# Designing an Antibody Fv Against KhpA

The target is the RNA-binding protein KhpA from the Terrabacteria group: MGDDDGAVVNDPASDSSDSDPLALAATEIDSTIPLGEPGEAVESLRELVVYLIENLVEDPEQVSVIADQRGSVVQVQVRLPEAELGRVIGRGGRIAKAIRTALMIAGSRHHLRVSLDIES

The starting Fv, numbered sequentially along each chain, is: VH: QVQLVQSGAEVKKPGASVKVSCKGSGYTFTNYILHWVRQAPGQRLEWIGEILPKIGITYYNQKFKGRVTLTVDISASTAYMELSSLRSEDTAVYYCARGSDDVPYGGGFGVWGQGTLVTVSS VL: DVVMTQSPLSLPVTPGEPASISCRSSQSLLGRLGNTNLNWYLQKPGQSPQLLIYGVSNRASGVPDRFSGSGSGTDFTLKISRVEAEDVGVYYCMQGSHDPDTFGQGTKVEIK

Computed backbone of the complex, before any changes:
Amino acid sequence: MGDDDGAVVNDPASDSSDSDPLALAATEIDSTIPLGEPGEAVESLRELVVYLIENLVEDPEQVSVIADQRGSVVQVQVRLPEAELGRVIGRGGRIAKAIRTALMIAGSRHHLRVSLDIES
Amino acid sequence: QVQLVQSGAEVKKPGASVKVSCKGSGYTFTNYILHWVRQAPGQRLEWIGEILPKIGITYYNQKFKGRVTLTVDISASTAYMELSSLRSEDTAVYYCARGSDDVPYGGGFGVWGQGTLVTVSS
Amino acid sequence: DVVMTQSPLSLPVTPGEPASISCRSSQSLLGRLGNTNLNWYLQKPGQSPQLLIYGVSNRASGVPDRFSGSGSGTDFTLKISRVEAEDVGVYYCMQGSHDPDTFGQGTKVEIK
């Protein structure tokens, strides 16, 4: 379980959600699923990741996203070709960090923590 | 044929805002990160931030946090940089730049606009 | 911020001779994926910057093979095997491995 890719996001203070389209997109997707239904919360988080990843890569058909809940933590695993990793991670990890922030916001609405693993 | 064309020079007073446009042509606008960089007279280049047009992710140099906003109009293939609360030290040539064909979502800045001089004086 | 330090800051050259520019970063530029986002640009007089080298050693499209880049970690070098008159201008290294992206001071190459 890696600190950078598999860790629960702990630093929400560095993120601005006022005009960030990624945070807005996460908010819009999540509003379509009622609160209080755990299986739907996990699927909502998986679908958010699918949406974000598929808009970043060249070949979405080679992307696999699996989400599983262990207690109050949802583990989301993304697998994609090595050639696509740079598109999802971004320079200095800034794209992956934005994705984790969006997941943290979405997960908190269901009282869930989210761990994101991005692997080839 | 790939081209970034920026709006014209601006003269502003301290405290005002400026919005510089950057129109891309000859390529698929949403496939490339667009960066903003400035160069004050006699100074090194300074990265301002970037935007991923396809999903609107923005990243800003913390030096400009709270004063800069990057946006795009995908239908017009145009990006905008707005810098507010201008100071005399914001006098610079402002460039937009696109990632290279070799590494569209990373790598170096392969295509540059012609630059927009913004002068801030009382 | 990662500080990028170029040496020399001024480089008078004779056409036909080699030139070398050093760029040192205050932190390692090796990324978590094994990549190194170190780029070189040339800004000719009165022009916008143009990309020469990306990812330490990869020449951008249309850049002559007399330009080469090398290095790792914190120490990087741009070499011009045979300087030509059109090579005059200011050369900048840039790192994109750490937030924010940062540039060196520039190295002014001019014909002596």

Every structure and every effect on binding described here is computed by a model, and none is measured.

## Heavy-chain V103Y and P104D

In CDR-H3, Val103 has no stable contact, and Pro104 only grazes target Arg87. What happens when they become tyrosine and aspartate?

The candidate ranks higher and becomes the reference, the design on which further mutations are made and judged. Tyr103 rests against target Leu56, Arg87 and Ile95, while Asp104 has no lasting partner. The ring's reach may help, as may an acid near the target's arginines, but the effects cannot be separated here.

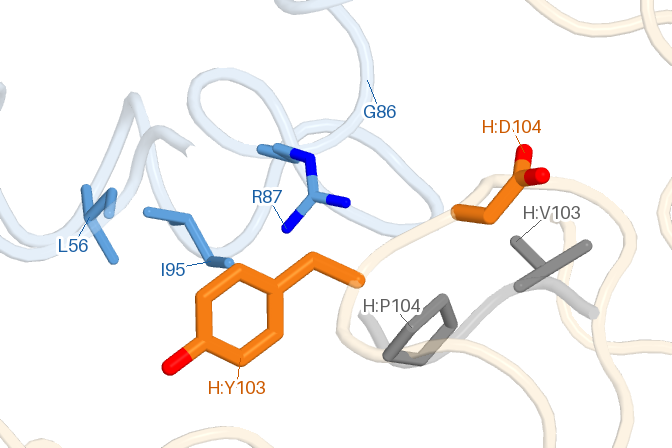
Heavy-chain V103Y and P104D, with old side chains in gray, new ones in orange, and target Leu56, Gly86, Arg87 and Ile95 in blue. In every panel, a dashed line is a polar contact in that particular model; a bond that most other predictions lack is treated as absent in the text.

## Light-chain G96Q

Gly96 in CDR-L3 brushes target Arg91, Gly92 and Arg94. Is there room for a glutamine?

The candidate ranks far lower, and the reference stays. The model finds no reliable binding arrangement, so crowding at a spot that suits tiny glycine is only a possible explanation.

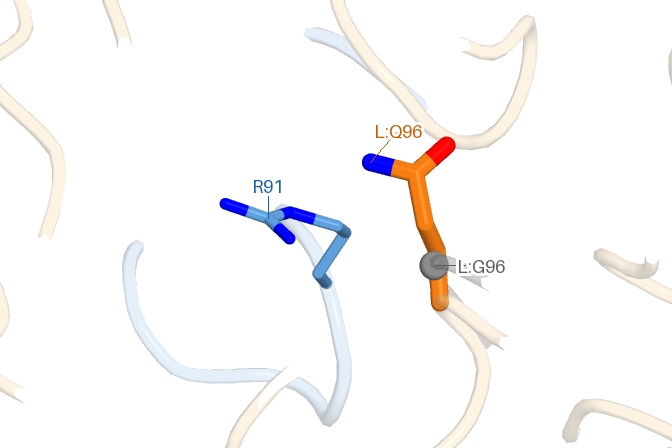
Light-chain G96Q beside target Arg91.

## Heavy-chain I55K and light-chain D101E

Ile55 in CDR-H2 lies against target Asn55 and Leu56, and Asp101 in CDR-L3 forms salt bridges with target Arg91 and Arg94. How do a lysine and a longer acid fare?

Predicted affinity decreases sharply, and neither mutation is kept. No dependable complex emerges. Lysine may bring charge to a site that prefers hydrocarbon, or glutamate may misalign the salt bridges.

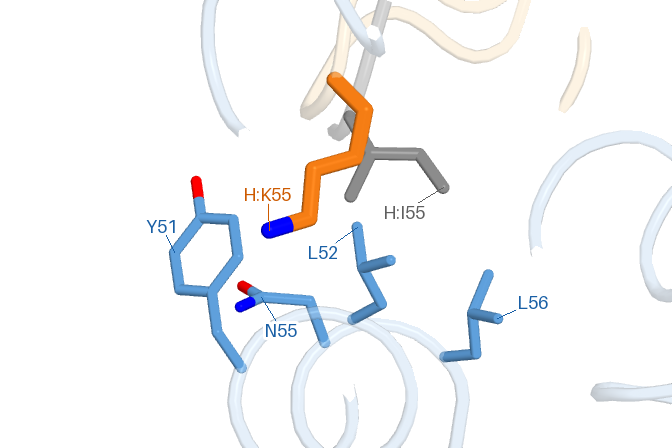
Heavy-chain I55K with target Tyr51, Leu52, Asn55 and Leu56.

## Light-chain G96N

Asparagine is one carbon shorter than glutamine. Can it replace Gly96, at the edge of target Arg91, Gly92 and Arg94?

This mutation is predicted to be highly damaging and is dropped. Again the Fv cannot be placed with confidence, suggesting that the loop needs glycine's small size or backbone freedom.

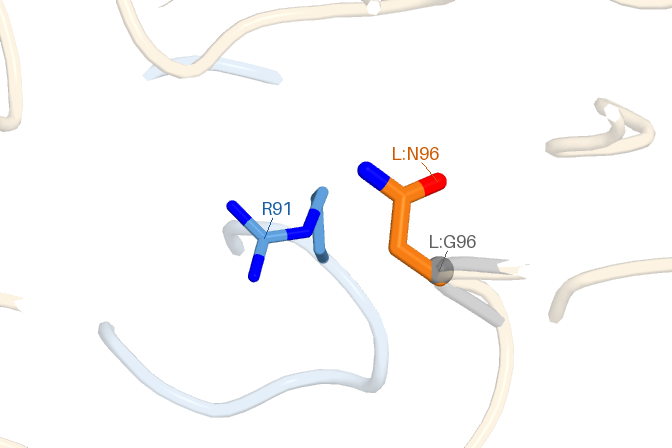
Light-chain G96N beside target Arg91.

## Light-chain D99Y

In the reference, Asp99 of CDR-L3 makes only glancing contact with target Arg94. Would a tyrosine make more of the position?

The modelled interface deteriorates severely, so aspartate stays. There is no trustworthy structure to inspect, but a negative charge may matter near this basic surface even without close contact.

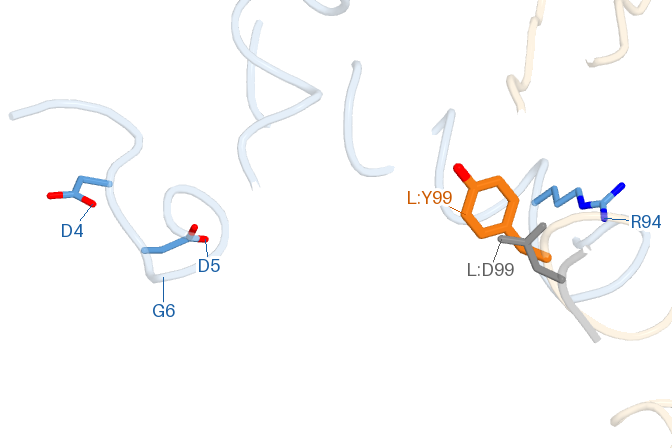
Light-chain D99Y with target Asp4, Asp5, Gly6 and Arg94.

## Heavy-chain I33F

Ile33 in CDR-H1 has no consistent contact with the target. What does phenylalanine change?

The candidate is predicted to bind more tightly and becomes the reference. Phe33 meets target Ile95, a hydrophobic pairing that plausibly explains the gain. Elsewhere, heavy-chain Tyr59 picks up target Lys97, heavy-chain Glu50 loses its salt bridge to target Arg94, and light-chain Leu33 leaves target Ile89.

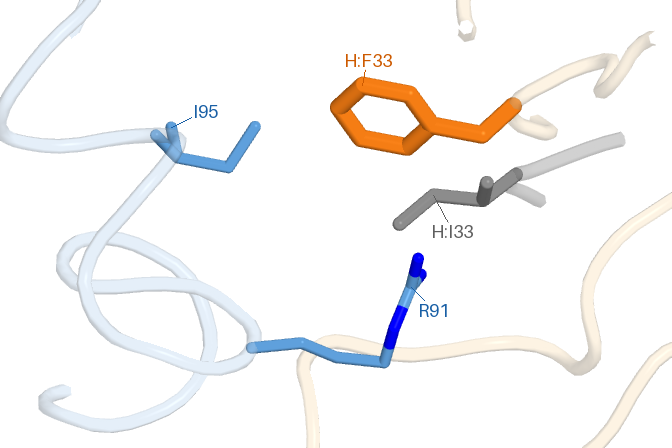
Heavy-chain I33F with target Arg91 and Ile95.

## Heavy-chain D104P and light-chain G96S

Heavy-chain Asp104 now leans on target Arg91, while light-chain Gly96 still skims target Arg91, Gly92 and Arg94. What follows from restoring proline and adding a small serine?

The pair ranks lower and is set aside. Pro104 touches target Gly86, Arg87 and Gly90, and Ser96 touches Arg91. Heavy-chain Glu50 regains target Arg94, but heavy-chain Tyr59 loses a hydrogen bond to target Lys97. The new contacts may not repay the loss of an acid or a flexible glycine.

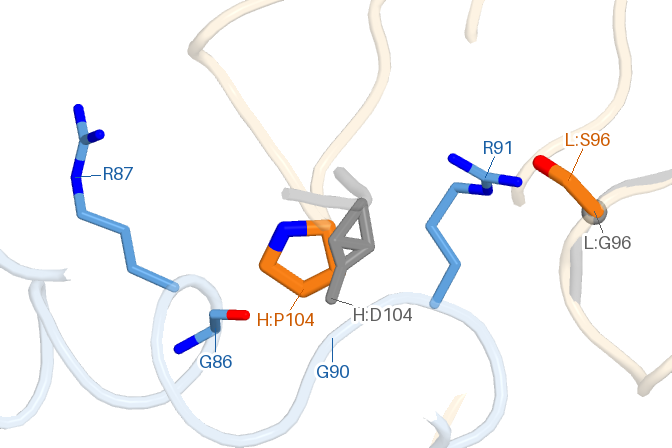
Heavy-chain D104P and light-chain G96S with target Gly86, Arg87, Gly90 and Arg91.

## Heavy-chain Y103V and D104P

Tyr103 covers target Leu56, Gly86 and Arg87, and Asp104 meets target Arg91. With heavy-chain Phe33 in place, can both return to their starting identities?

Predicted affinity decreases, and the reference holds. The Fv shifts, leaving Val103 without a stable partner and Pro104 scarcely reaching target Arg87. Lost ring packing, lost charge or a stiffer loop could each contribute.

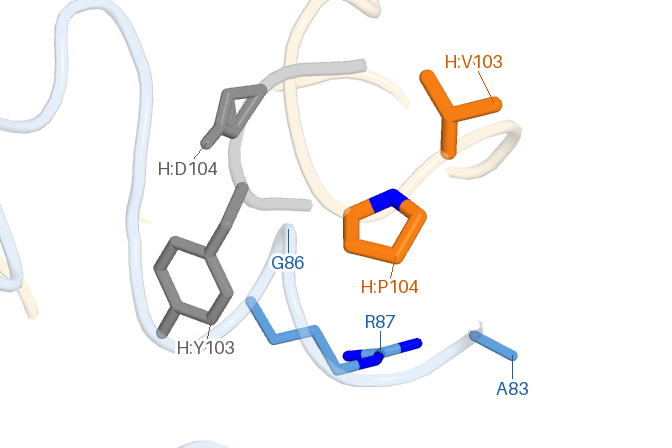
Heavy-chain Y103V and D104P with target Ala83, Gly86 and Arg87.

## Heavy-chain F33I and I55Y

Phe33 contacts target Ile95, and Ile55 nestles among target Tyr51, Leu52, Asn55 and Leu56. What if the aromatic ring sits at position 55 instead of 33?

The candidate ranks far lower, with no convincing placement, and is discarded. An earlier reference docks with Ile33 and differs from this candidate only at position 55, which implicates tyrosine, perhaps through its bulk.

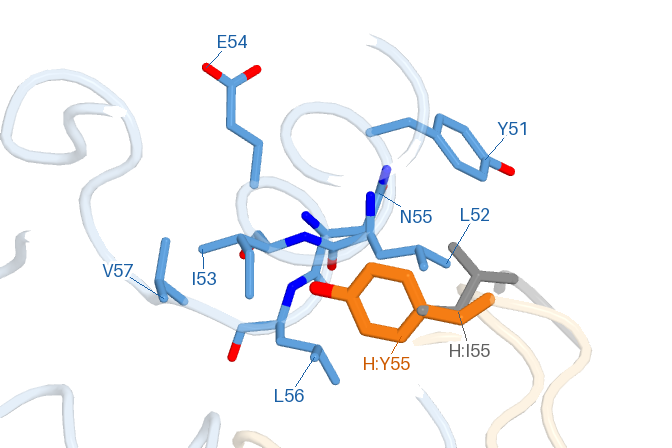
Heavy-chain I55Y with the target stretch from Tyr51 to Val57.

## Heavy-chain K54Y and Y59E

In CDR-H2, Lys54 touches target Asn55, while Tyr59 lies along target Arg94 and Lys97 and hydrogen-bonds to the latter. Do tyrosine and glutamate suit these neighbours?

The Fv is predicted to bind much more weakly, and both mutations are left behind. Its position is too uncertain to assign contacts. Glutamate's charge may be a poor substitute for the packing of Tyr59, though K54Y could also be responsible.

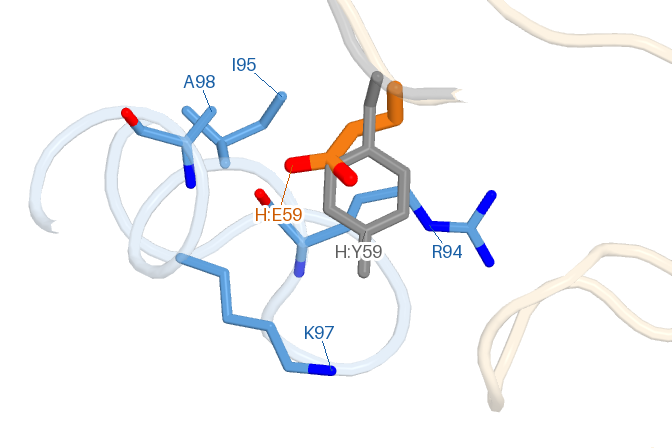
Heavy-chain Y59E with target Arg94, Ile95, Lys97 and Ala98.

## Light-chain L33S

Leu33 in CDR-L1 only just reaches target Leu85 and Gly86. Can a small polar residue stand in?

The modelled interface deteriorates, so leucine remains. Ser33 holds no contact, and the Fv moves. Heavy-chain Lys54 and Asp101 gain hydrogen bonds to the target, but heavy-chain Ile55 loses target Asn55 and heavy-chain Tyr59 loses target Lys97. Leucine may therefore help orient the whole Fv.

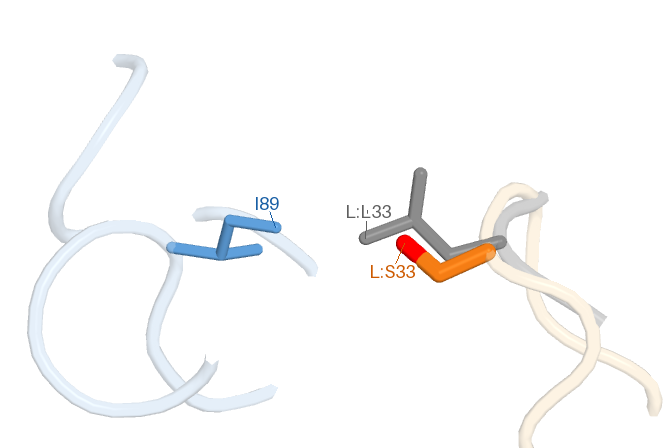
Light-chain L33S with target Ile89.

## Heavy-chain Y103S and D104P

Tyr103 sits against target Leu56, Gly86 and Arg87, with Asp104 against target Arg91. How do serine and proline compare?

They rank lower and are not adopted. In a shifted complex, Ser103 has no steady partner, Pro104 forms a backbone-to-backbone hydrogen bond with target Arg87, and heavy-chain Tyr59 releases target Lys97. All three candidates restoring proline fall back, which casts suspicion on D104P without isolating it.

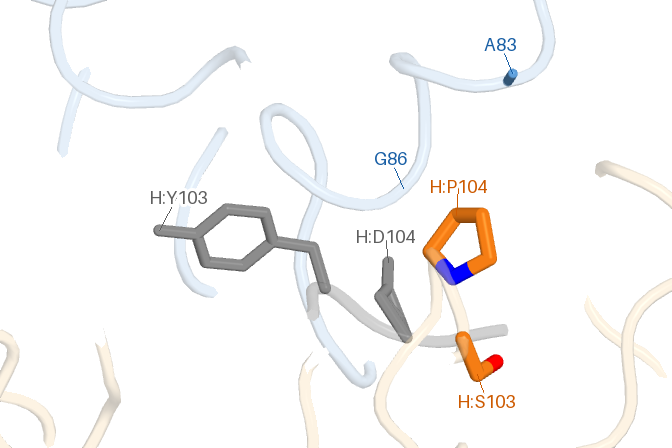
Heavy-chain Y103S and D104P with target Ala83 and Gly86.

## Heavy-chain Y103D and light-chain D101W

Heavy-chain Tyr103 contacts target Leu56, Gly86 and Arg87, while light-chain Asp101 pairs with target Arg91 and Arg94. Can the aromatic and acidic roles trade places?

The exchange is predicted to be very damaging, and the reference is unchanged. No credible complex results. Tryptophan cannot form the salt bridges of Asp101, a likely cost, although Y103D may contribute.

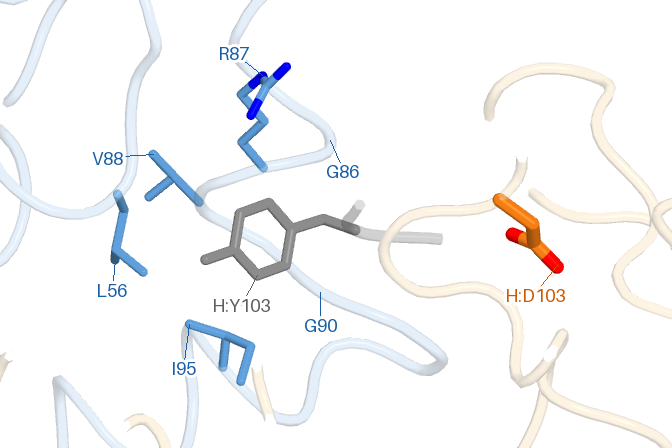
Heavy-chain Y103D with target residues including Leu56, Gly86, Arg87 and Ile95.

## Heavy-chain S100Q and light-chain G31D

Neither Ser100 in CDR-H3 nor Gly31 in CDR-L1 steadily touches the target. Does mutating them matter?

Predicted affinity increases, and this candidate becomes the reference. Neither new residue makes a stable contact, but the Fv shifts and heavy-chain framework Trp47 settles against target Arg94. The contacts do not clearly explain the gain; altered loop shape or longer-range charge attraction may be involved.

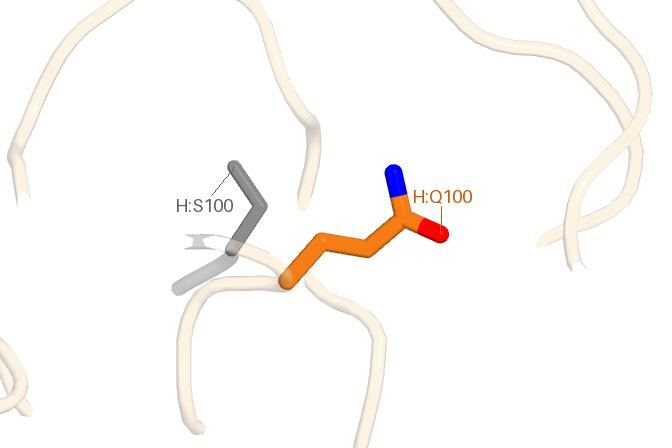
Heavy-chain S100Q, with no target residue near enough to be drawn.

## Heavy-chain I55E and F109P

Ile55 rests on target Tyr51, Asn55 and Leu56, and Phe109 in CDR-H3 grazes target Arg91. What do glutamate and proline bring?

The candidate ranks lower and is not retained. It docks differently, with Glu55 touching target Leu85 and hydrogen-bonding to target Ser120, while Pro109 has no lasting contact. Either lost hydrophobic packing or a reshaped CDR-H3 could underlie the move.

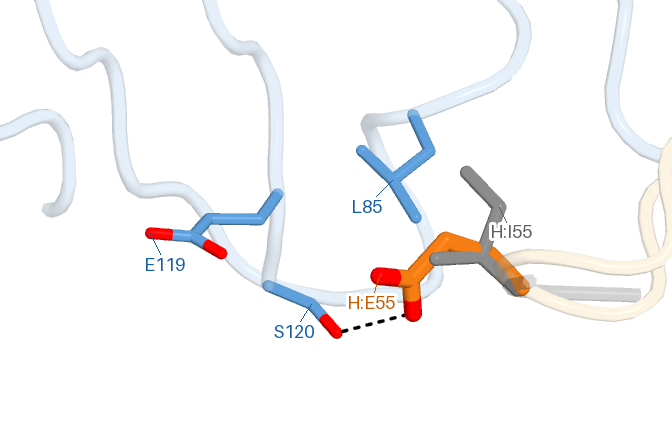
Heavy-chain I55E with target Leu85, Glu119 and Ser120.

## Heavy-chain Y103V

Tyr103 now lies against only target Arg87. What happens if valine returns while heavy-chain Asp104 stays?

The mutation is predicted to be tolerated: it ranks about the same, and the reference keeps tyrosine. Val103 also contacts target Arg87. The ring thus seems dispensable here, hinting that position 104 matters more in the earlier pairs, although their backgrounds differ.

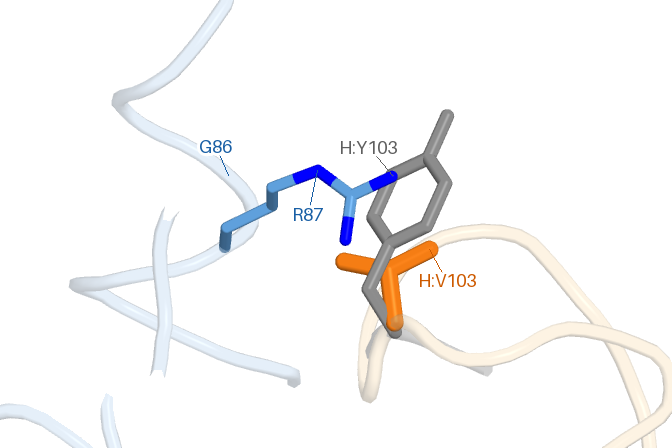
Heavy-chain Y103V with target Gly86 and Arg87.

## What KhpA wants from a binder

The best design carries heavy-chain I33F, S100Q, V103Y and P104D with light-chain G31D. It ranks far higher than the start, and its interface is predicted with moderate confidence.

Its sequence is: VH: QVQLVQSGAEVKKPGASVKVSCKGSGYTFTNYFLHWVRQAPGQRLEWIGEILPKIGITYYNQKFKGRVTLTVDISASTAYMELSSLRSEDTAVYYCARGQDDYDYGGGFGVWGQGTLVTVSS VL: DVVMTQSPLSLPVTPGEPASISCRSSQSLLDRLGNTNLNWYLQKPGQSPQLLIYGVSNRASGVPDRFSGSGSGTDFTLKISRVEAEDVGVYYCMQGSHDPDTFGQGTKVEIK

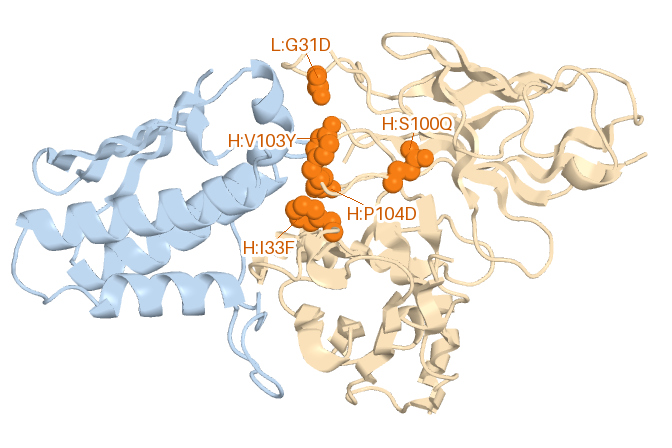
The final complex, with the target in pale blue, the binder in pale orange and side chains that differ from the start as orange spheres.

The predictions favor acids facing the target's basic residues. Light-chain Asp101 bridges target Arg91 and Arg94, and light-chain Asp99 pairs with target Lys97. Heavy-chain Glu50 and Asp104 engage target Arg91, while heavy-chain Asp102 engages target Arg87.

Around these charges, they favor hydrophobic and aromatic packing. On the heavy chain, that means Phe33 on target Ile95, Trp47 and Tyr59 along target Arg94, and aliphatic Ile55 against target Tyr51, Asn55 and Leu56. Heavy-chain position 103 accepts tyrosine or valine in the final setting. The light chain does best with leucine at 33, beside target Leu85, and glycine at 96.

The predictions disfavor amide side chains at light-chain 96, tyrosine at light-chain 99 and serine at light-chain 33, so even a faint contact can mark a sensitive position. With less certainty, because the mutations come in pairs, they also argue against charged or aromatic residues at heavy-chain 55, proline at heavy-chain 104, and replacing heavy-chain Tyr59 or light-chain Asp101.